Editing an antibody Fv against a DUF1272 domain-containing protein

A histidine sits in a loop of this target, a DUF1272 domain-containing protein from Pseudomonadota, where both chains of the starting antibody reach it. Around it lie a short polar helix, an exposed isoleucine and the target's C-terminal tail.

Target sequence: MRTPRPIPSPAQEIPMLALRPGCECCDRDLPPDSTEARICTYECTFCADCVENKLHGICPNCGGELVKRPRRPAAMLARHPASTERIHHPERCRNAA

Starting heavy and light variable domains: VH: QVQLQESGPGLVAPSQSLSITCTVSGFSSIREIDNWVRQPPGKGLEWLGMIINVGKTYYNSALKSRLSISKDNSKSQVFLKMNSLHTDDTARYYCARMTNGKMQYWGQGTTLTVSS VL: DIVLTQSPASLSASVGETVTITCRASGNIDEYLAWYQQKQGKSPQLLVYYASDLEDGVPSRFSGSGSGTQYSLKINSLQPEDFGSYYCQHTYGRQFTFGGGTKLEIK

Predicted complex (target, then binder):
Amino acid sequence: MRTPRPIPSPAQEIPMLALRPGCECCDRDLPPDSTEARICTYECTFCADCVENKLHGICPNCGGELVKRPRRPAAMLARHPASTERIHHPERCRNAA
Amino acid sequence: QVQLQESGPGLVAPSQSLSITCTVSGFSSIREIDNWVRQPPGKGLEWLGMIINVGKTYYNSALKSRLSISKDNSKSQVFLKMNSLHTDDTARYYCARMTNGKMQYWGQGTTLTVSS
Amino acid sequence: DIVLTQSPASLSASVGETVTITCRASGNIDEYLAWYQQKQGKSPQLLVYYASDLEDGVPSRFSGSGSGTQYSLKINSLQPEDFGSYYCQHTYGRQFTFGGGTKLEIK
């Protein structure tokens, strides 16, 4: 059973991509300007190498497609910084398919 | 329990095309990868190709120009087509399903003989 | 494309002996390697996946090991039912290539 997460304040509710900093498979850094980040519809985040070699294009969490993550323009990054939440679940990648 | 069964023509002439059907029954998941593998008499296993989520396919590089894999989810069937057959294509053809990173489910295979 | 080189190609051993079969990859496959047993006239059966994880129902005398490009399957205390052919296979990338096989025969 997971503990409930606190509800963020209205000023912290951002209807935009989190831009998470690491690959959930290999923990490679994926900074907001990286062209190598891939995401599913729930924004689980993986590097291109893991998507091709380990996941075969399938998100191990939802079973959906993985697509190239858009990069946030630098001016908007200053205003809305990328997430620092780092997620690493290598065991889920070996069970992708 | 998952069960796979291949069905094919048995005997085909050189230069013709092969069509083999793999029928899958039992438990199914949207994250499965279906594979085709063949084995010539007295020889080893040769991976032919696979079909992943929404119909994306990958093929053995040496055979890619002659292979086509497709599926019909409504019938739980996976299809292998191979064009321009040679006598060297004589083999037992298997379908196999990968689930949770494990290619644990195999059909019994169907024999193709290519002979004039 | 990653090529798997499996050795030896054939092996004769007696019941009770311990044997090791090796599989070398031409590039890193990050432990995405499986081992299969195939008895004559039968379909392959999965023994080991992810280099060292034993498939359910496989006797504990089988074990897999390795990392990077070097992998092995060890069979302790051979039993009569262990004779047959063995194949490694990787599932890294776009090709799920098999090794050339090892035929294990009774001495």

All structures and binding changes here are computational predictions, not measurements. Residues are numbered sequentially along each chain, not by an antibody scheme. Each design is made from the template, the best design so far, and compared with it.

The first design combines heavy N100E and light F96D. Heavy N100, in CDR-H3, shares a backbone hydrogen bond with target A97, and light F96, in CDR-L3, rests against the histidine, target H56. Predicted engagement of the target wanes sharply, and no reliable pose emerges. Losing the ring beside H56 or placing an acid near the tail could each be responsible.

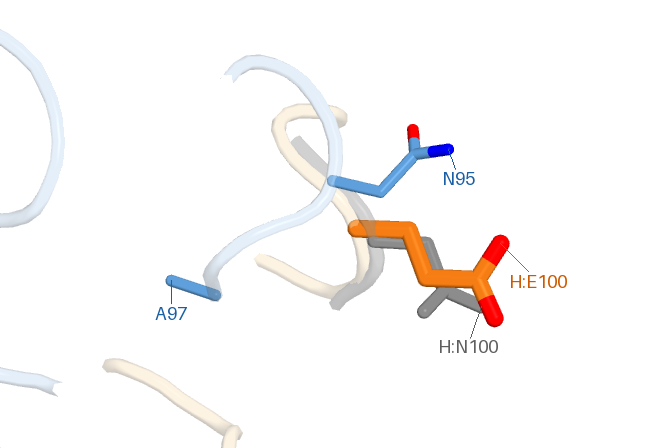
Heavy N100E overlaid on the template's pose near target N95 and A97, with the old side chain gray, the new one orange and target residues blue. Only one of the repeated predictions is pictured each time, with dashes for its possible hydrogen bonds; some don't hold up in repeat predictions, and the text doesn't count them.

Light G93D edits a CDR-L3 glycine whose backbone hydrogen-bonds to target N53 and H56. Against the target, this form is predicted to perform far worse than the template, and its placement is uncertain. Glycine allows close approach and unusual backbone angles, and a side chain probably interferes with one or both.

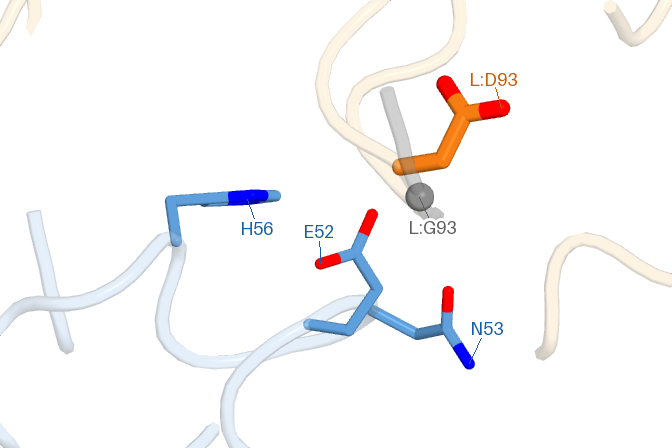
Light G93D beside target E52, N53 and H56.

Heavy R31Y replaces a CDR-H1 arginine that lies against target I58 and G63, hydrogen-bonds to the backbone of P60 and sits near the like-charged target R92. The variant looks like neither a better nor a worse binder in the model, so the template stays. Tyrosine keeps only the G63 contact; relief of charge repulsion may offset what it loses.

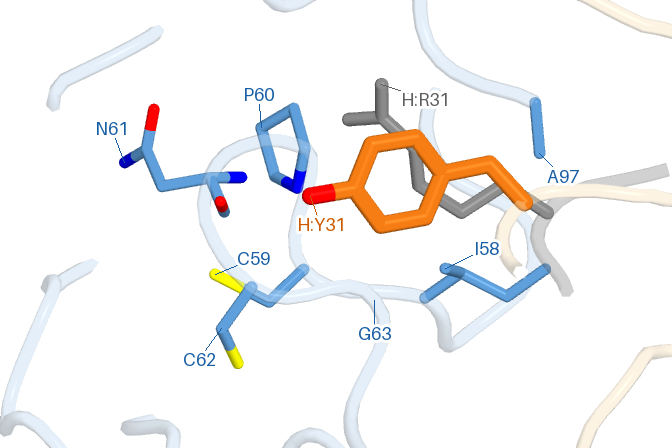
Heavy R31Y with target I58, P60 and G63.

The next design pairs heavy R31Y, at that same contact with the target loop, with light Y32D, which replaces a CDR-L1 ring lying against target K54. Compared with the template, the pair is predicted to reduce affinity greatly, leaving no dependable pose. Since R31Y alone is neutral, Y32D is the likely cause. Aspartate complements lysine's charge but offers little surface to its long hydrocarbon stem.

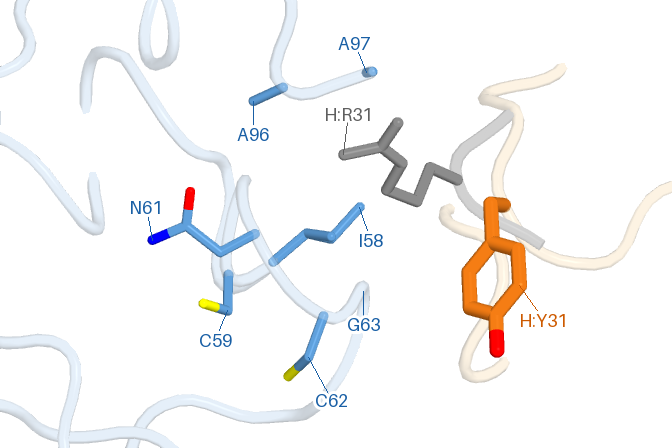
Heavy R31Y overlaid on the template's pose near target I58, G63 and A97.

Light Y92W and light G93L enlarge two CDR-L3 neighbors: the tyrosine covering target N53 and K54, and the glycine bonded to N53 and H56. Modelled engagement falls steeply, and the complex has no settled arrangement. Crowding at the glycine is plausible, though the tryptophan's share cannot be separated.

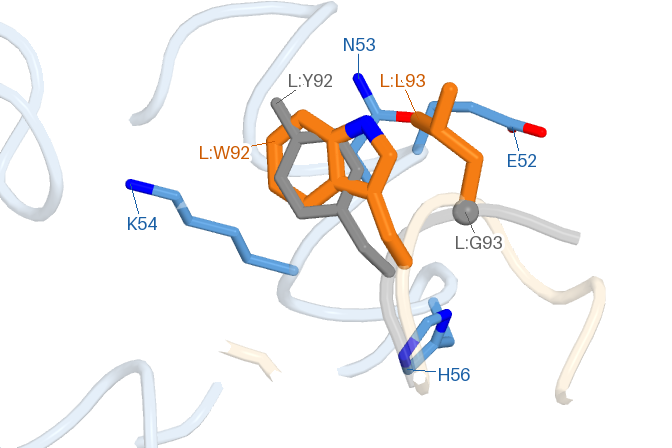
Light Y92W and G93L overlaid on the template's pose beside target N53, K54 and H56.

Light Y49R changes a framework residue with no stable target contact. This form is predicted to perform better against the target, and it becomes the template. The arginine hydrogen-bonds to target N95 and the backbone of target R94, while heavy G101 gains a backbone bond with N95. A long hydrogen-bond donor seems able to reach and steady the tail.

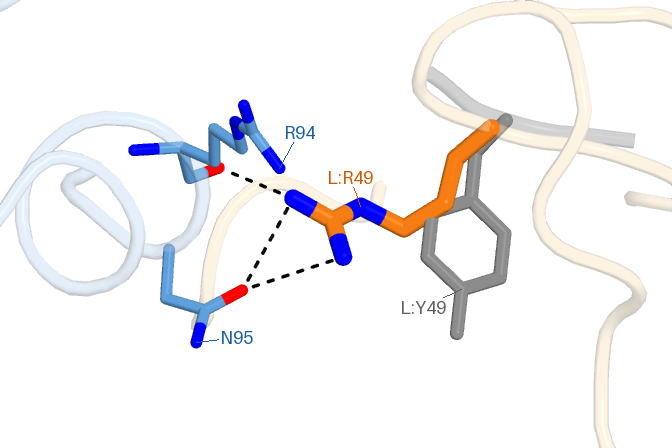
Light Y49R with target R94 and N95.

Light G93Q and light R94G alter the glycine bonded to target N53 and H56 and the arginine that forms a salt bridge with target E52. The variant looks like a far worse binder in the model, which cannot place it with confidence. Either filling the glycine's space or deleting the charge pair could explain this.

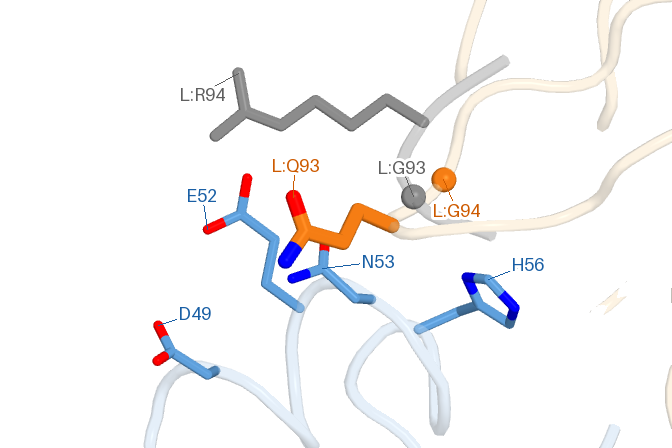
Light G93Q and R94G overlaid on the template's pose near target E52, N53 and H56.

Light Y92K exchanges the ring over target N53 and K54 for a flexible, positive side chain. Compared with the template, it is predicted to reduce affinity severely, with no trustworthy pose. Lysine probably gives up flat packing surface while bringing a like charge toward K54.

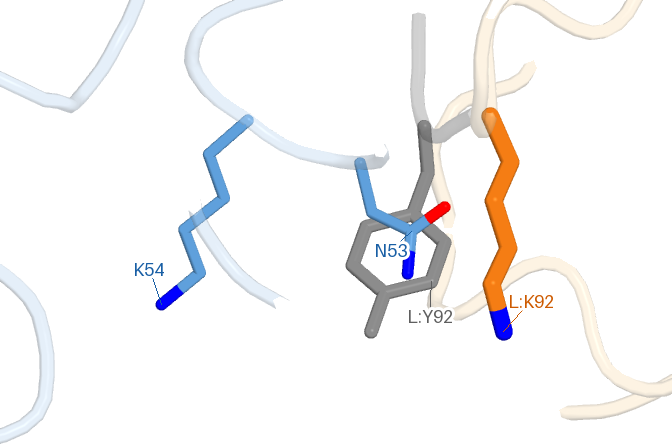
Light Y92K beside target N53 and K54.

Heavy N53S shortens a CDR-H2 residue that has no consistent contact with the target. Predicted engagement persists essentially unchanged, and the edit is not kept. The serine only grazes target I58 and G63, and heavy G101 loses its bond with target N95.

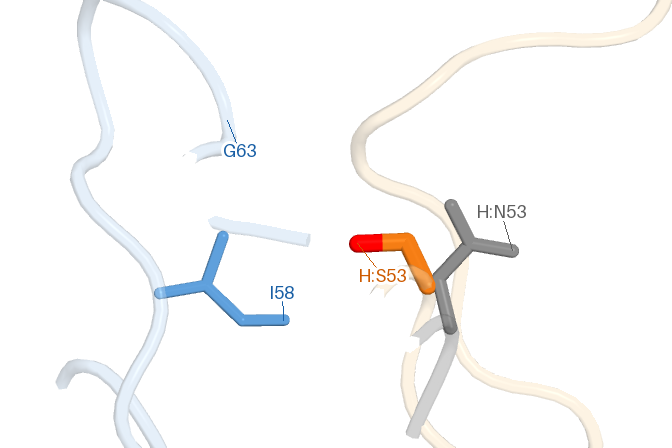
Heavy N53S with target I58 and G63.

Heavy M98E replaces the CDR-H3 methionine that cushions target A97. This form is predicted to perform far worse than the template, and no clear binding mode remains. A charge likely suits this nonpolar contact poorly, especially as A97 ends the modelled chain and may carry a carboxylate of its own.

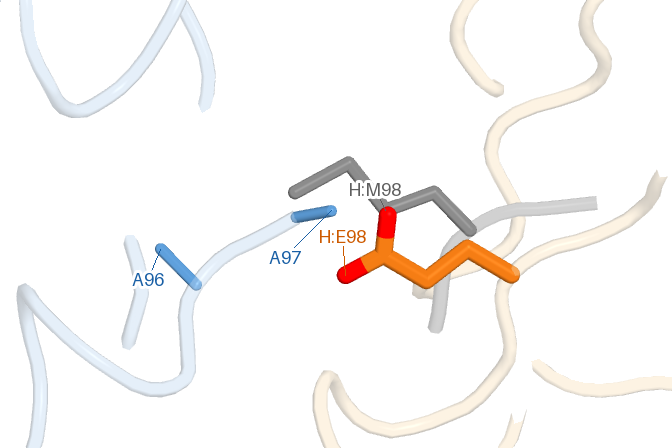
Heavy M98E overlaid on the template's pose near target A96 and A97.

Light Y92V and light G93T put branched residues in place of the ring over target N53 and K54 and the glycine bonded to N53 and H56. The variant looks like a much worse binder, and its predicted pose is unreliable. The edits are not separable, but the result fits a need for a broad side chain followed by none at all.

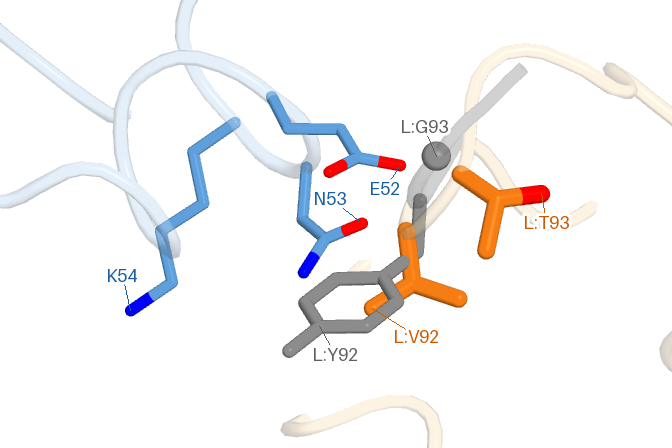
Light Y92V and G93T overlaid on the template's pose beside target E52, N53 and K54.

Heavy G101Y adds a ring to a CDR-H3 glycine whose backbone, in this template, bonds with target N95 and A96. It is predicted to reduce affinity relative to the template. The tyrosine lies against target L55 and hydrogen-bonds to its backbone, and heavy M50 and light Y32 also gain contacts. However, the glycine's bonds to the tail disappear, heavy I33 leaves target H56, and light R49 releases the backbone of target R94. The new contacts apparently do not repay those displaced.

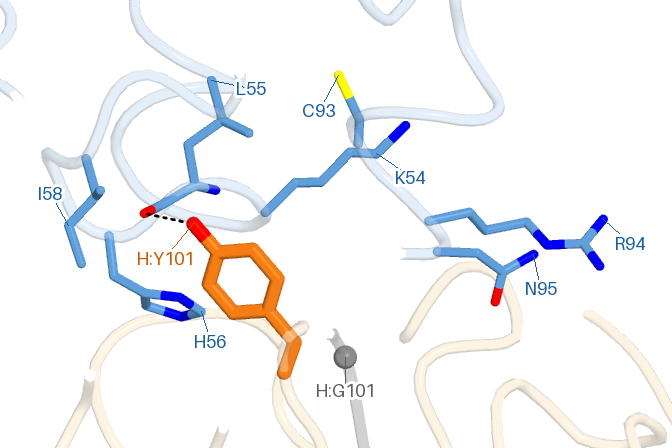
Heavy G101Y with target L55, H56, R94 and N95.

Heavy I52A trims a CDR-H2 residue touching target I58, while light R49Y restores the original tyrosine in place of the arginine bonded to target R94 and N95. Predicted engagement intensifies, and this becomes the template. Alanine still meets I58, whereas the tyrosine only brushes target R94. Heavy R31 gains packing and a hydrogen bond at target A96, and heavy N53 bonds to the backbone of target G63, although a few contacts elsewhere lapse. Only I52A now differs from the start, so it accounts for the gain over that design, perhaps by letting the heavy loops settle closer around I58.

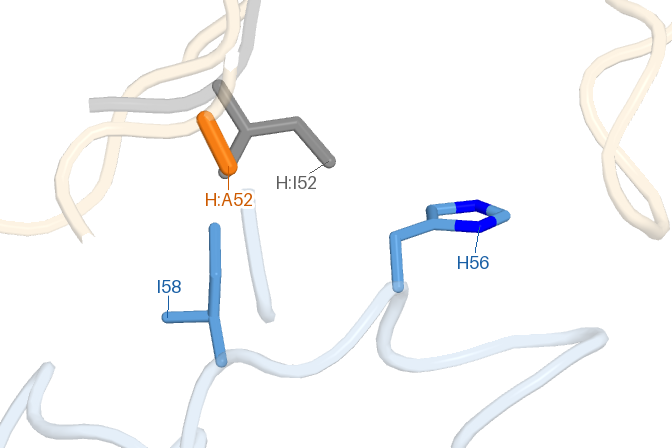
Heavy I52A with target H56 and I58.

Heavy M50F changes a CDR-H2 methionine that just reaches target H56, and light Y32F removes the hydroxyl from the ring against target K54 and R94. This form is predicted to perform worse than the template. Heavy F50 packs against H56 and light F32 keeps both partners, but despite some gains elsewhere, heavy N53 loses target G63 and heavy V54 loses target E65. The new ring may shift CDR-H2, though neither edit is tested alone.

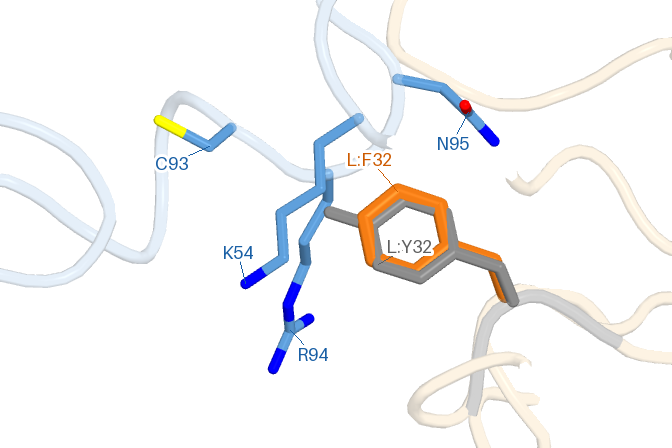
Light Y32F with target K54 and R94.

Heavy N53S returns, now in a template where the asparagine hydrogen-bonds to the backbone of target G63. The variant looks like a better binder in the model and becomes the template. Serine itself makes only slight contact with target I58, but heavy V54 now packs there and heavy R31 gains a bond to the backbone of target N95. The edit was neutral alongside heavy I52 and light R49, so its value seems to depend on context, possibly on having two small residues in a row.

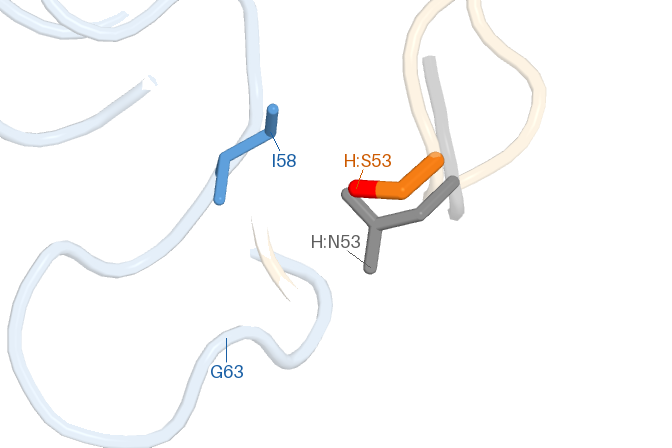
Heavy N53S shown against target I58 and G63.

Light Y49L replaces the framework tyrosine at the edge of target R94. Compared with the template, it is predicted to reduce affinity. Leucine holds no lasting contact, and although light E31 gains a salt bridge with target R94, heavy R31 loses its bonds to target N95 and A96 and heavy I33 leaves A97. Arginine and tyrosine, both longer and polar-tipped, may support the tail in a way leucine cannot.

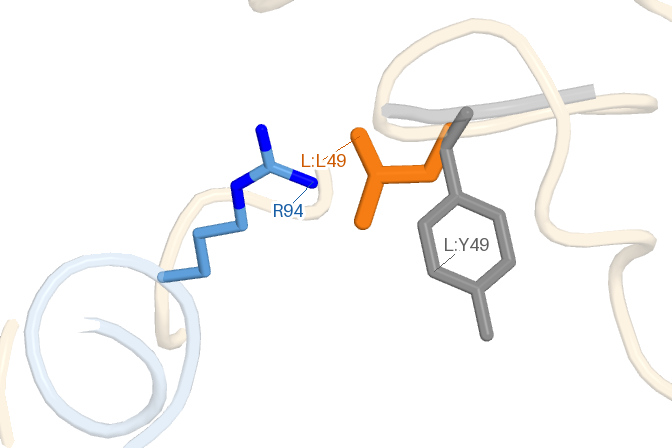
Light Y49L near target R94.

Light D30E lengthens the CDR-L1 acid that forms a salt bridge with target K54. Predicted engagement remains about the same, and the template stands. Glutamate keeps the bridge, suggesting that the flexible lysine accommodates either length.

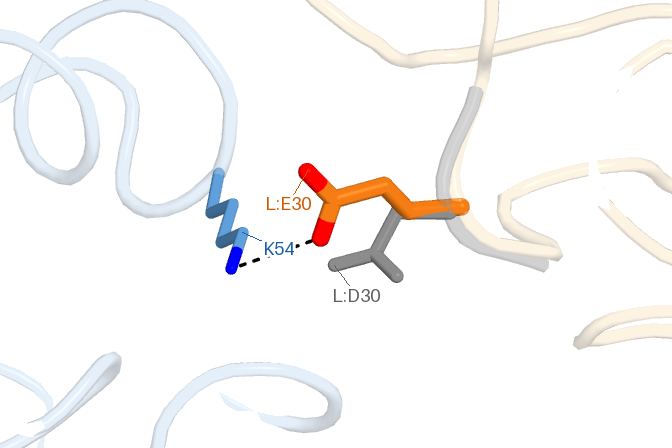
Light D30E with target K54.

The best design overall carries heavy I52A and N53S with the original light chain. It is predicted to bind far better than the start, with a confidently modelled interface.

Final sequences: VH: QVQLQESGPGLVAPSQSLSITCTVSGFSSIREIDNWVRQPPGKGLEWLGMIASVGKTYYNSALKSRLSISKDNSKSQVFLKMNSLHTDDTARYYCARMTNGKMQYWGQGTTLTVSS VL: DIVLTQSPASLSASVGETVTITCRASGNIDEYLAWYQQKQGKSPQLLVYYASDLEDGVPSRFSGSGSGTQYSLKINSLQPEDFGSYYCQHTYGRQFTFGGGTKLEIK

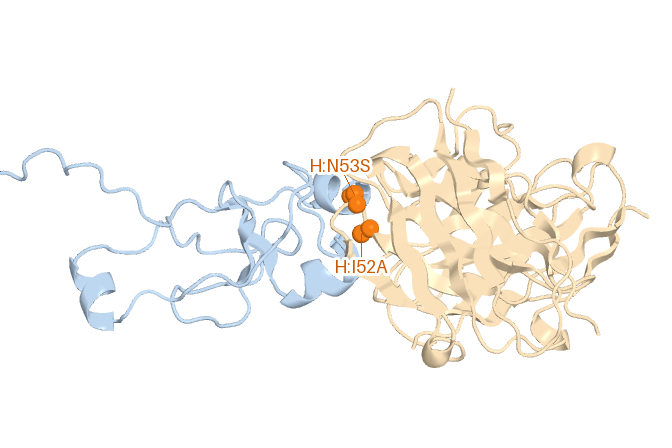
The final complex, with the target pale blue, the binder pale orange and side chains that differ from the start as orange spheres.

Against this target, the predictions favor a CDR-L3 that fits closely over the E52 to H56 stretch: an aromatic at light 92 for target N53 and K54, and glycine at light 93 for backbone hydrogen bonds. Light R94 pairs with target E52 and light F96 covers H56, though neither is edited alone. Target K54 suits a ring at light 32 and either acid at light 30, while target R94 lies against light Y32 and Y50 and pairs with light D53.

On the heavy chain, the predictions favor small residues at 52 and 53 beside target I58, with I33 and V54 packing around it. The target's tail is held by nonpolar heavy M98, the backbone of heavy G101 and hydrogen bonds from heavy R31, with tyrosine or arginine preferred at light 49. They disfavor replacing the glycines at light 93 and heavy 101, and putting charges in place of the packing side chains at light 32, light 92 and heavy 98.